# Fitting a minibinder to the protease Prp

How can a small helical protein cover a surface where oily and polar side chains lie side by side? Burying the oily ones is generally favorable, but polar groups stripped of water need new partners. That is the problem at this largely helical site on Prp, a ribosomal processing cysteine protease from the Terrabacteria group.

The target sequence is: MTKAVFRKKEGLYINFEVNGHASYADSGNDIVCAGISTAVIMSINLLDKLIPDLFEVIQDDAVGYICLKNIEYSKMSTYDISIVTKIIDNLIETLESIQANYQNHLKVKIEN

The starting binder, 73 residues long, is: NSDSDDDEDVIIEALVKLVKGLLKDLSPEEVEIIKRKFRAYLERYDGNFMDAMAEAAAEIQDILVEALKKRLR

Predicted complex (target, then binder):
Amino acid sequence: MTKAVFRKKEGLYINFEVNGHASYADSGNDIVCAGISTAVIMSINLLDKLIPDLFEVIQDDAVGYICLKNIEYSKMSTYDISIVTKIIDNLIETLESIQANYQNHLKVKIEN
Amino acid sequence: NSDSDDDEDVIIEALVKLVKGLLKDLSPEEVEIIKRKFRAYLERYDGNFMDAMAEAAAEIQDILVEALKKRLR
């Protein structure tokens, strides 16, 4: 099971973590795991191109772990903050649509 | 393999949802182009779903970055 946790405070995302394998099928043949990883990586790469050097990514593929943290909001314009919110909200909605079809393989949680 | 094709369709629809949330007002034709790209890479990589998805996403992401950068001009 993959567990995705998004932490939000006062309308701003603090961090998120995606941990574990979906274990829907064998390695290399797990389309659910591939979809989750692709959605997460696309979103992180987009943030990296739009607000470079304003957050930290920790990744350990051996255990299926990726974390985005330390978002430096004090260095962002209101427009940059709105882009971050839009990208992360959109990632959550995408992962929730996967969860709806694969509830035993993905759990999405938003903590306030 | 109908079960495998159903799973691919569900996952492709989810990734299309990701793209649609970032690029407002995609036409049905544009949506079909994105779907065909994901399916083409899945066929090309013959069951290596992680590599196939990574390659498809990289191609689509260039389009996303260009569209969002136009907002910054």
């Amino acid at each position: 099971m993959t567990k995705a946790v998004f932490r939000k405070k006062e309308g701003l995302y603090i961090n998120f973590e995606v941990n574990g394998h979906a274990s829907y099928a064998d390695s290399g043949n797990d389309i659910v795991c591939a979809g989750i990883s692709t959605a997460v990586i696309m979103s992180i790469n987009l943030l990296d191109k739009l607000i470079p050097d304003l957050f930290e990514v920790i990744q350990d593929d051996a255990v299926g772990y990726i974390c985005l943290k330390n978002i430096e909001y004090s260095k962002m314009s209101t427009y940059d903050i709105s882009i971050v919110t839009k990208i992360i909200d959109n990632l959550i909605e995408t992962l929730e649509s996967i969860q709806a079809n694969y509830q035993n393989h993905l759990k999405v949680k938003i903590e306030n | 393999n109908s079960d495998s094709d159903d799973d691919e369709d569900v996952i492709i629809e989810a990734l299309v949802k990701l793209v649609k949330g970032l690029l407002k007002d995609l036409s049905p034709e544009e949506v079909e182009i994105i779907k065909r790209k994901f399916r083409a890479y899945l066929e090309r990589y013959d069951g290596n779903f992680m590599d196939a998805m990574a390659e498809a996403a990289a191609e689509i992401q260039d389009i996303l970055v260009e569209a969002l950068k136009k907002r910054l001009r």

All structures and changes in binding described here are predictions, not measurements. Each mutant alters several binder residues in the best design so far and is compared with it, so any single mutation's role is an inference.

## 1. D7L/E8H/F49Y

What happens when helix 1 loses two acids and helix 3 gains a hydroxyl? The mutant is inferior by the score. L7 still touches the target's Y24 and Y102 but cannot make the hydrogen bonds that D7 offers them, a likely cost. H8 leans on target I31, and Y49 keeps the phenylalanine's contacts.

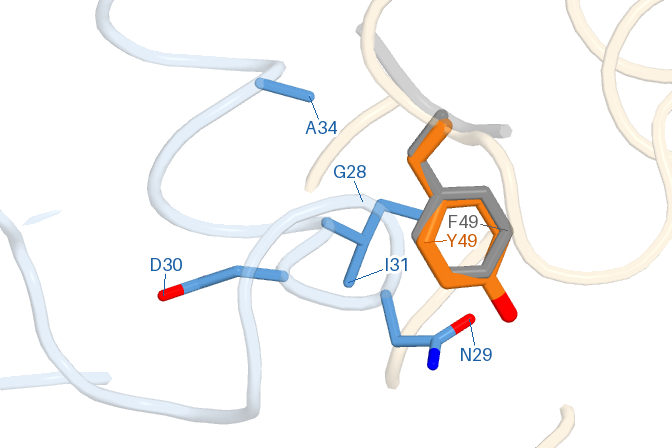
F49Y beside target G28, N29, D30 and I31, with the old side chain gray, the new one orange and target residues blue. Dashes in these pictures mark polar contacts in a single prediction; the text goes by what most predictions agree on, which may be fewer bonds.

## 2. E8V/L18T/G47E/L64A

And if two leucines shrink, while glutamate leaves helix 1 and appears in a loop? The calculation strongly disfavors this. L18 lies against the target's A39, M42, N90 and T94, whereas T18 reaches only T94. Its new hydrogen bond there seems poor payment for the lost packing.

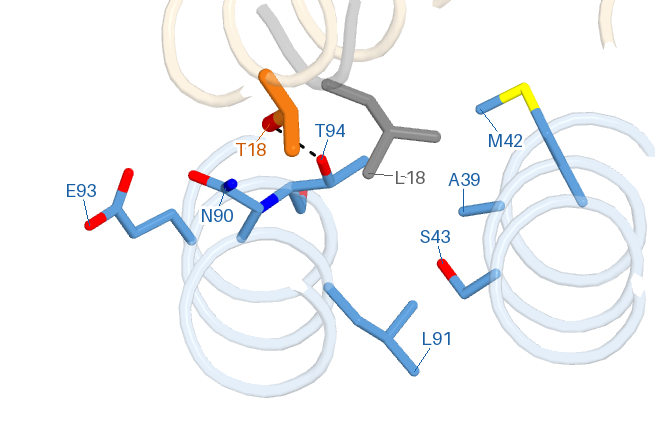
L18T near target A39, M42, N90 and T94.

## 3. L18F/F49P/L68V/L72I

What about adding a ring to helix 1 while reshaping both ends of helix 3? This mutant is superior by the score, and all four mutations are carried forward. F18 keeps target A39, M42 and T94 and adds S43, perhaps filling the space better. I72 adds target I83 and a backbone hydrogen bond to Y79. The gain comes despite P49 leaving target G28 through I31 and V68 leaving L46.

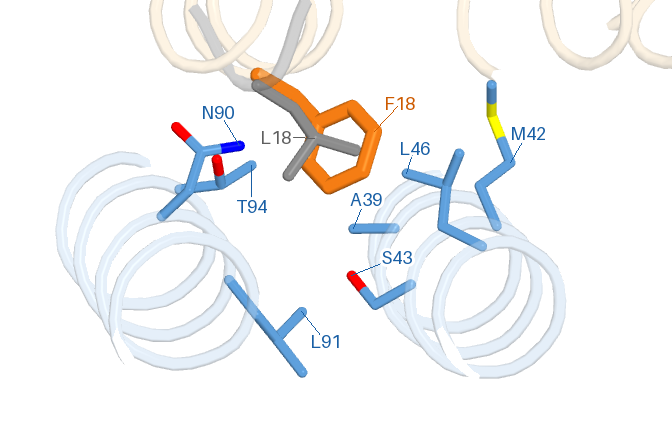
L18F among target A39, M42, S43 and T94.

## 4. D7E/E8R/L15H/Y45F

How do new polar groups on helix 1 fare, with one loop hydroxyl removed? They are far inferior by the score. E7 loses the hydrogen bonds to target Y24 and Y102, and F45 leaves target A34. H15 bonds to the backbone of target G35, though burying its polar ring may be costly.

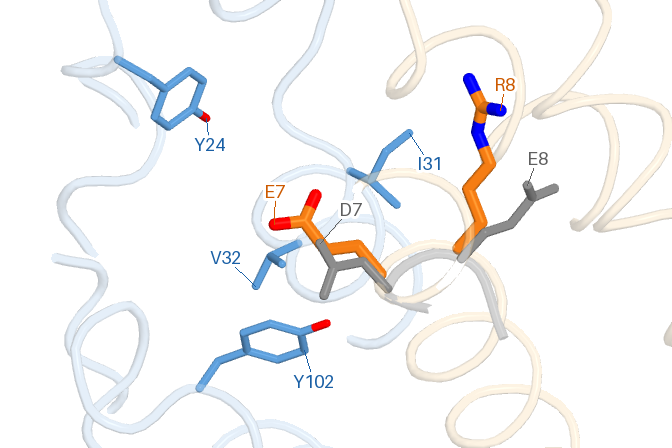
D7E/E8R near target Y24, I31 and Y102.

## 5. I11E/A14K/P49K/A57R

Suppose four nonpolar residues in helices 1 and 3 become charged? The calculation heavily disfavors the mutant and cannot place it reliably. Beforehand, I11 and A14 both rest on the target's I98. Charges probably suit that oily patch badly, but no trustworthy new contacts confirm it.

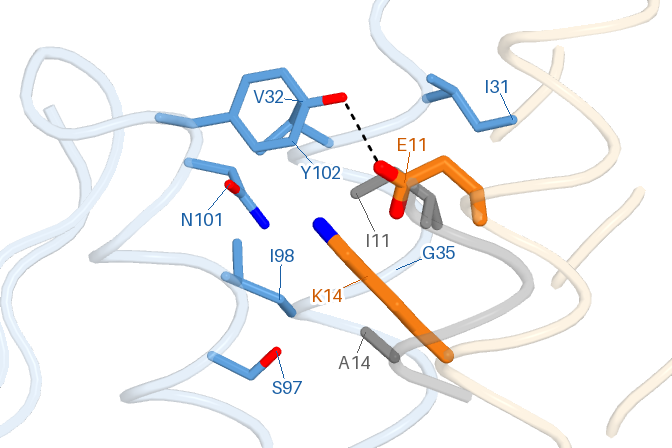
I11E/A14K with target I31, I98 and Y102.

## 6. F18S/M53Y/R71Y

Can helix 1 give up a ring while helix 3 gains two? The exchange is disfavored by the calculation. S18 hydrogen-bonds to target N90 and T94 but abandons A39, M42 and S43, again suggesting that nonpolar bulk matters here. Y53 touches the same residues as methionine, and Y71 finds no lasting partner.

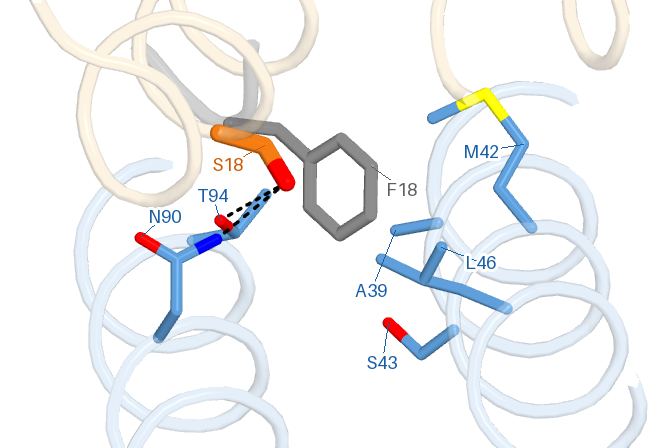
F18S facing target M42, N90 and T94.

## 7. E8D/K17V/D46E/L64T

What follows from shortening three helical side chains and lengthening a loop acid? The result is inferior by the score. D8 nearly loses target I31, and V17 keeps target E93 but not S97. Removing lysine's positive charge beside that glutamate may also hurt.

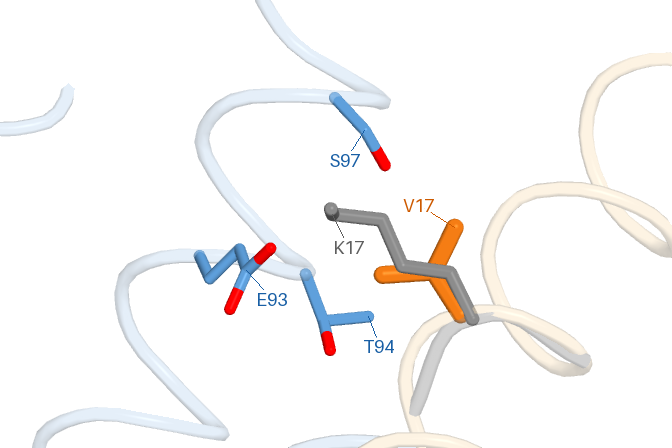
K17V beside target E93 and S97.

## 8. D7E/I11L/F18L/Q61F

Do three fairly conservative helix 1 mutations combine well with a new ring on helix 3? By the score they are far inferior, and no dependable pose emerges. They disturb residues that engage the target's Y102, I98, M42 and N45, but the cause cannot be singled out.

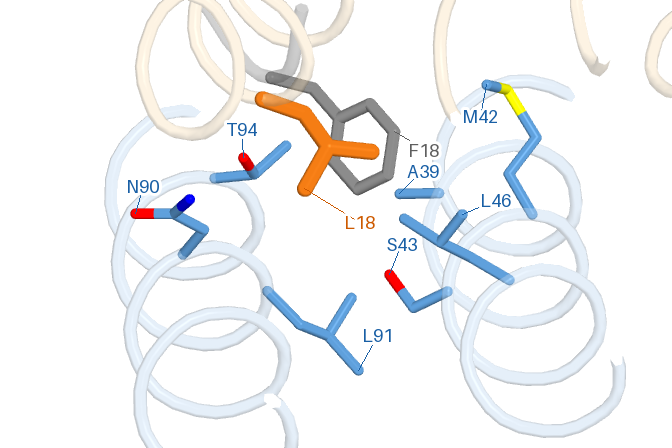
F18L with target A39, M42, S43 and T94.

## 9. I11V/Y45F/A57D

What if two side chains are trimmed and helix 3 gains an acid? The calculation disfavors it. V11 holds target I31 and picks up V32 but falls short of I98 and Y102. That loss may outweigh the hydrogen bond from D57 to target N45.

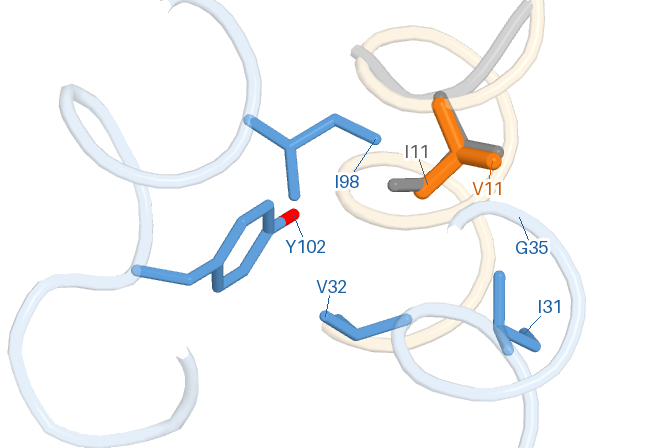
I11V among target I31, V32, I98 and Y102.

## 10. G21W/L22W/P49V

How do paired tryptophans on helix 1 do, with valine replacing proline on helix 3? They are inferior by the score. Both rings reach target K86, and V49 restores the backbone hydrogen bond to target G28 along with nearby packing. These richer contacts do not explain the decline.

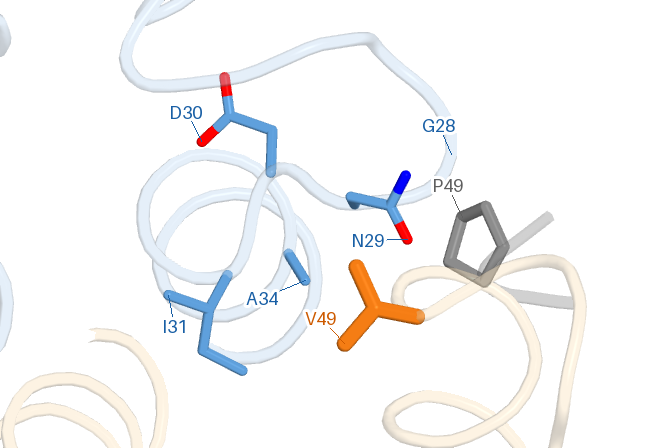
P49V near target G28, D30 and I31, with the old binder laid onto the new pose.

## 11. E8R/I11F/A14G/A57F

What of two new phenylalanines, plus a charge reversal and a glycine in helix 1? The calculation sharply disfavors them. Positions 11 and 14 both lose the target's I98, with F11 lying against I31, A34 and G35. Glycine may also loosen the helix, and the contacts of F57 with target T38 and M42 do not compensate.

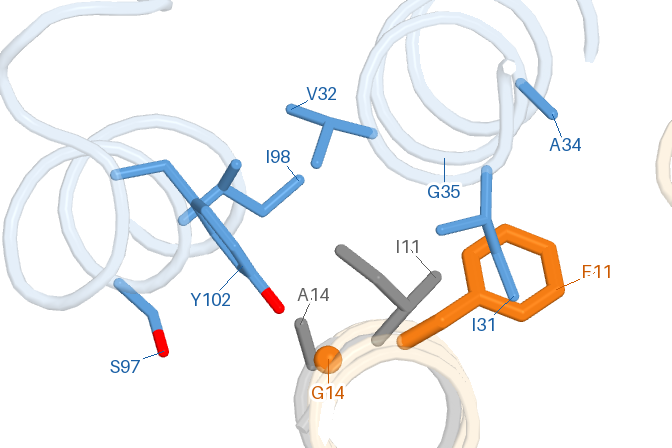
I11F/A14G near target I31, G35 and I98.

## 12. F18L/G21A/L42F/D46K

Can a ring move from helix 1 to helix 2, alongside an added methyl and a loop lysine? This mutant is greatly inferior by the score. L18 loses target M42 and S43 and the backbone hydrogen bond to N90. Those losses plausibly exceed what A21 gains at target N90 and F42 at target A34.

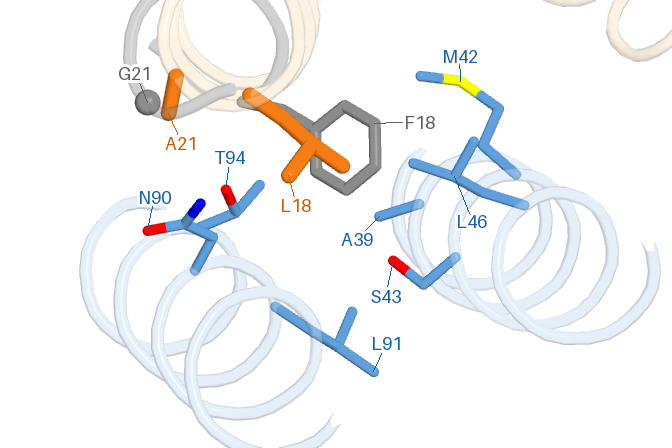
F18L/G21A beside target M42, S43 and N90.

## 13. L15V/G47A/V65M/I72V

Does resizing nonpolar residues in helices 1 and 3 and a loop matter? The mutant is disfavored by the calculation. V15 no longer reaches target T38, and V72 keeps its packing but loses the backbone hydrogen bond to target Y79. M65 retains the same partners, so the shortened residues seem likelier causes.

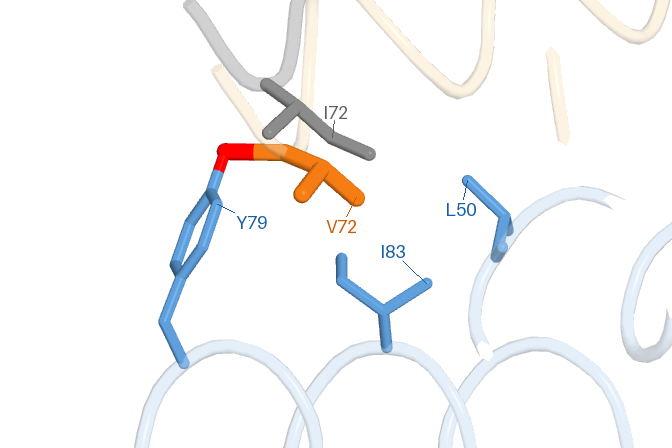
I72V near target Y79 and I83.

## 14. M53L/I72F/R73Y

What do an aromatic tail and a leucine in helix 3 bring? The calculation favors them, and all three mutations are kept. R73 has no stable partner, but Y73 rests on target Y79 and I83 and hydrogen-bonds to D80, apparently suiting that mixed surface. F72 lies against target I83 and K86, while L53 keeps target T38 and trades I41 for I31 and A34.

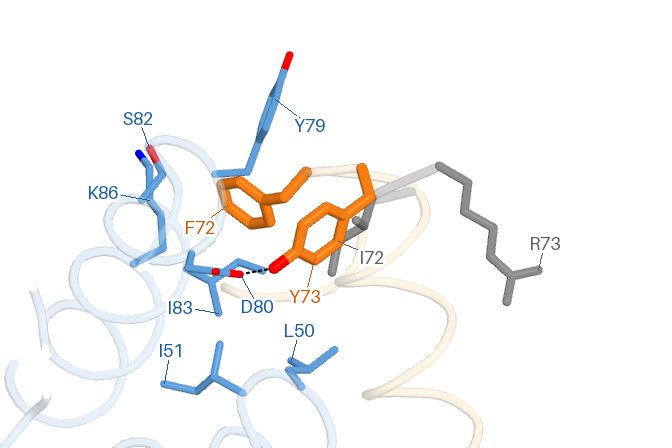
I72F/R73Y beside target Y79, D80, I83 and K86.

## 15. L22V/A54G/K69D

What about two smaller helical residues and a charge reversal in helix 3? The score is essentially level, and the mutations are not kept. D69 forms a salt bridge with target K49 in place of lysine's contact with target L50, and V22 shifts from target N90 to L46. Gains and losses may cancel.

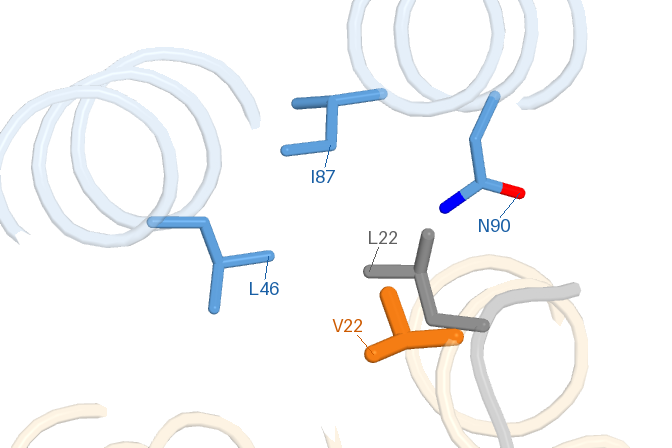
L22V near target L46, I87 and N90.

## 16. E8Q/A14G/L53W

How does tryptophan on helix 3 fare with glutamine and glycine on helix 1? The combination is inferior by the score. W53 keeps leucine's partners and adds target G35, but G14 again loses target I98. The missing methyl or a floppier helix could be responsible.

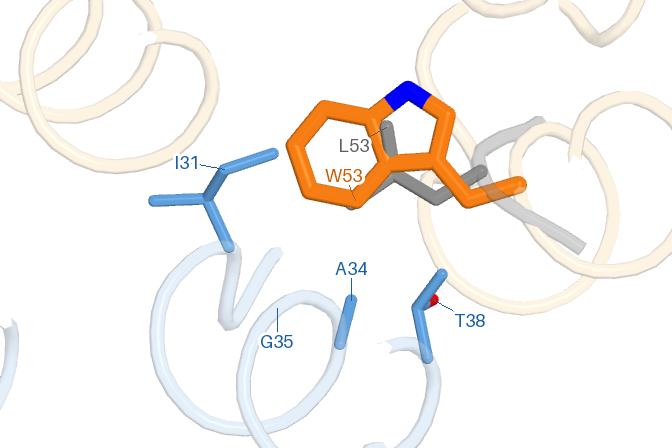
L53W among target I31, A34, G35 and T38.

## 17. I11G/F18L/A54G/D62A

And if four residues across helices 1 and 3 all get smaller? The calculation disfavors this by a wide margin. G11 gives up the packing on target I31, V32 and I98, and A62 loses the salt bridge to target K49. L18 remains well surrounded, so its share of the loss is unclear.

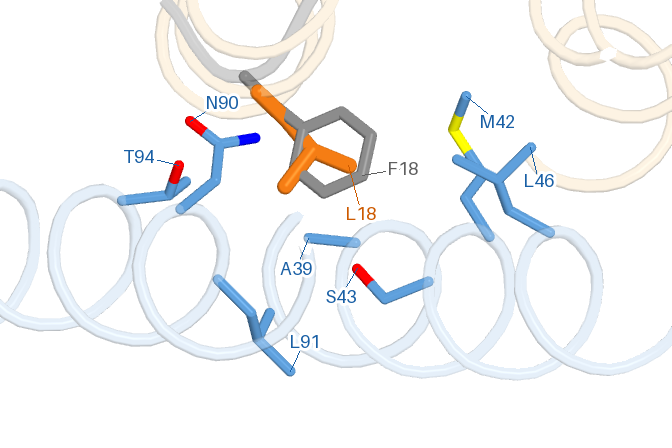
F18L facing target A39, M42, L91 and T94.

## 18. K17R/P49I/L53I/Y73R

What comes of two isoleucines in helix 3, with arginines in helix 1 and the tail? The mutant is inferior by the score. Both isoleucines leave target I31 and A34 and meet I41 instead. R73 only grazes target Y79 and lacks the hydrogen bond to D80. Any of these shifts could contribute.

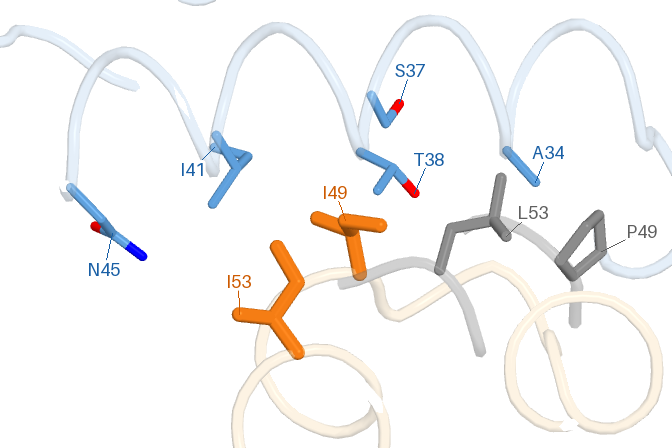
P49I/L53I near target A34, S37 and I41, with the old binder laid onto the new pose.

## 19. V10I/L22A/A54S/F72R

Can helix 3 turn more polar while two helix 1 side chains change size? This is disfavored by the calculation. R72 loses the ring's contacts with target I83 and K86, possibly repelled by that lysine. A22 scarcely reaches target N90, while I10 keeps the same partners.

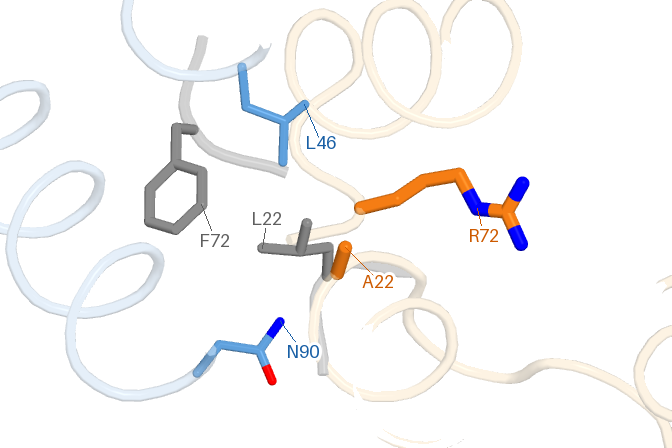
F72R/L22A with target L46 and N90, with the old binder laid onto the new pose.

## What the target asks of a binder

The best design combines mutants 3 and 14, giving L18F/F49P/M53L/L68V/L72F/R73Y. It is far superior to the start by the score, and its interface is predicted with confidence.

Its sequence is: NSDSDDDEDVIIEALVKFVKGLLKDLSPEEVEIIKRKFRAYLERYDGNPMDALAEAAAEIQDILVEAVKKRFY

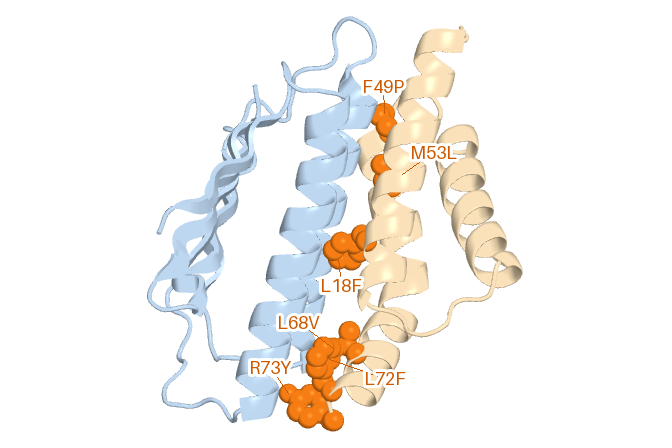
The final complex, with the target pale blue, the binder pale orange and side chains that differ from the start as orange spheres.

On binder helix 1, the predictions favor a nonpolar stripe: I11 and A14 over target I98, L15 on target T38, and the ring of F18 against target M42, S43, L46 and T94. Polar residues flank it, with D7 hydrogen-bonding to target Y102 and K17 beside target E93.

On helix 3 and the tail, they favor L53 over target I31, A34 and T38, and the aromatic F72 and Y73 around target I83, with the tyrosine also bonding to target D80. The acidic D62 pairs with target K49. These preferences all come from grouped mutations, so none is established alone.

The predictions argue against charges or glycine at binder positions 11 and 14, smaller or polar residues at 15 and 18, and arginine in place of the terminal rings. They also discourage giving up nonpolar packing merely to add a hydrogen bond.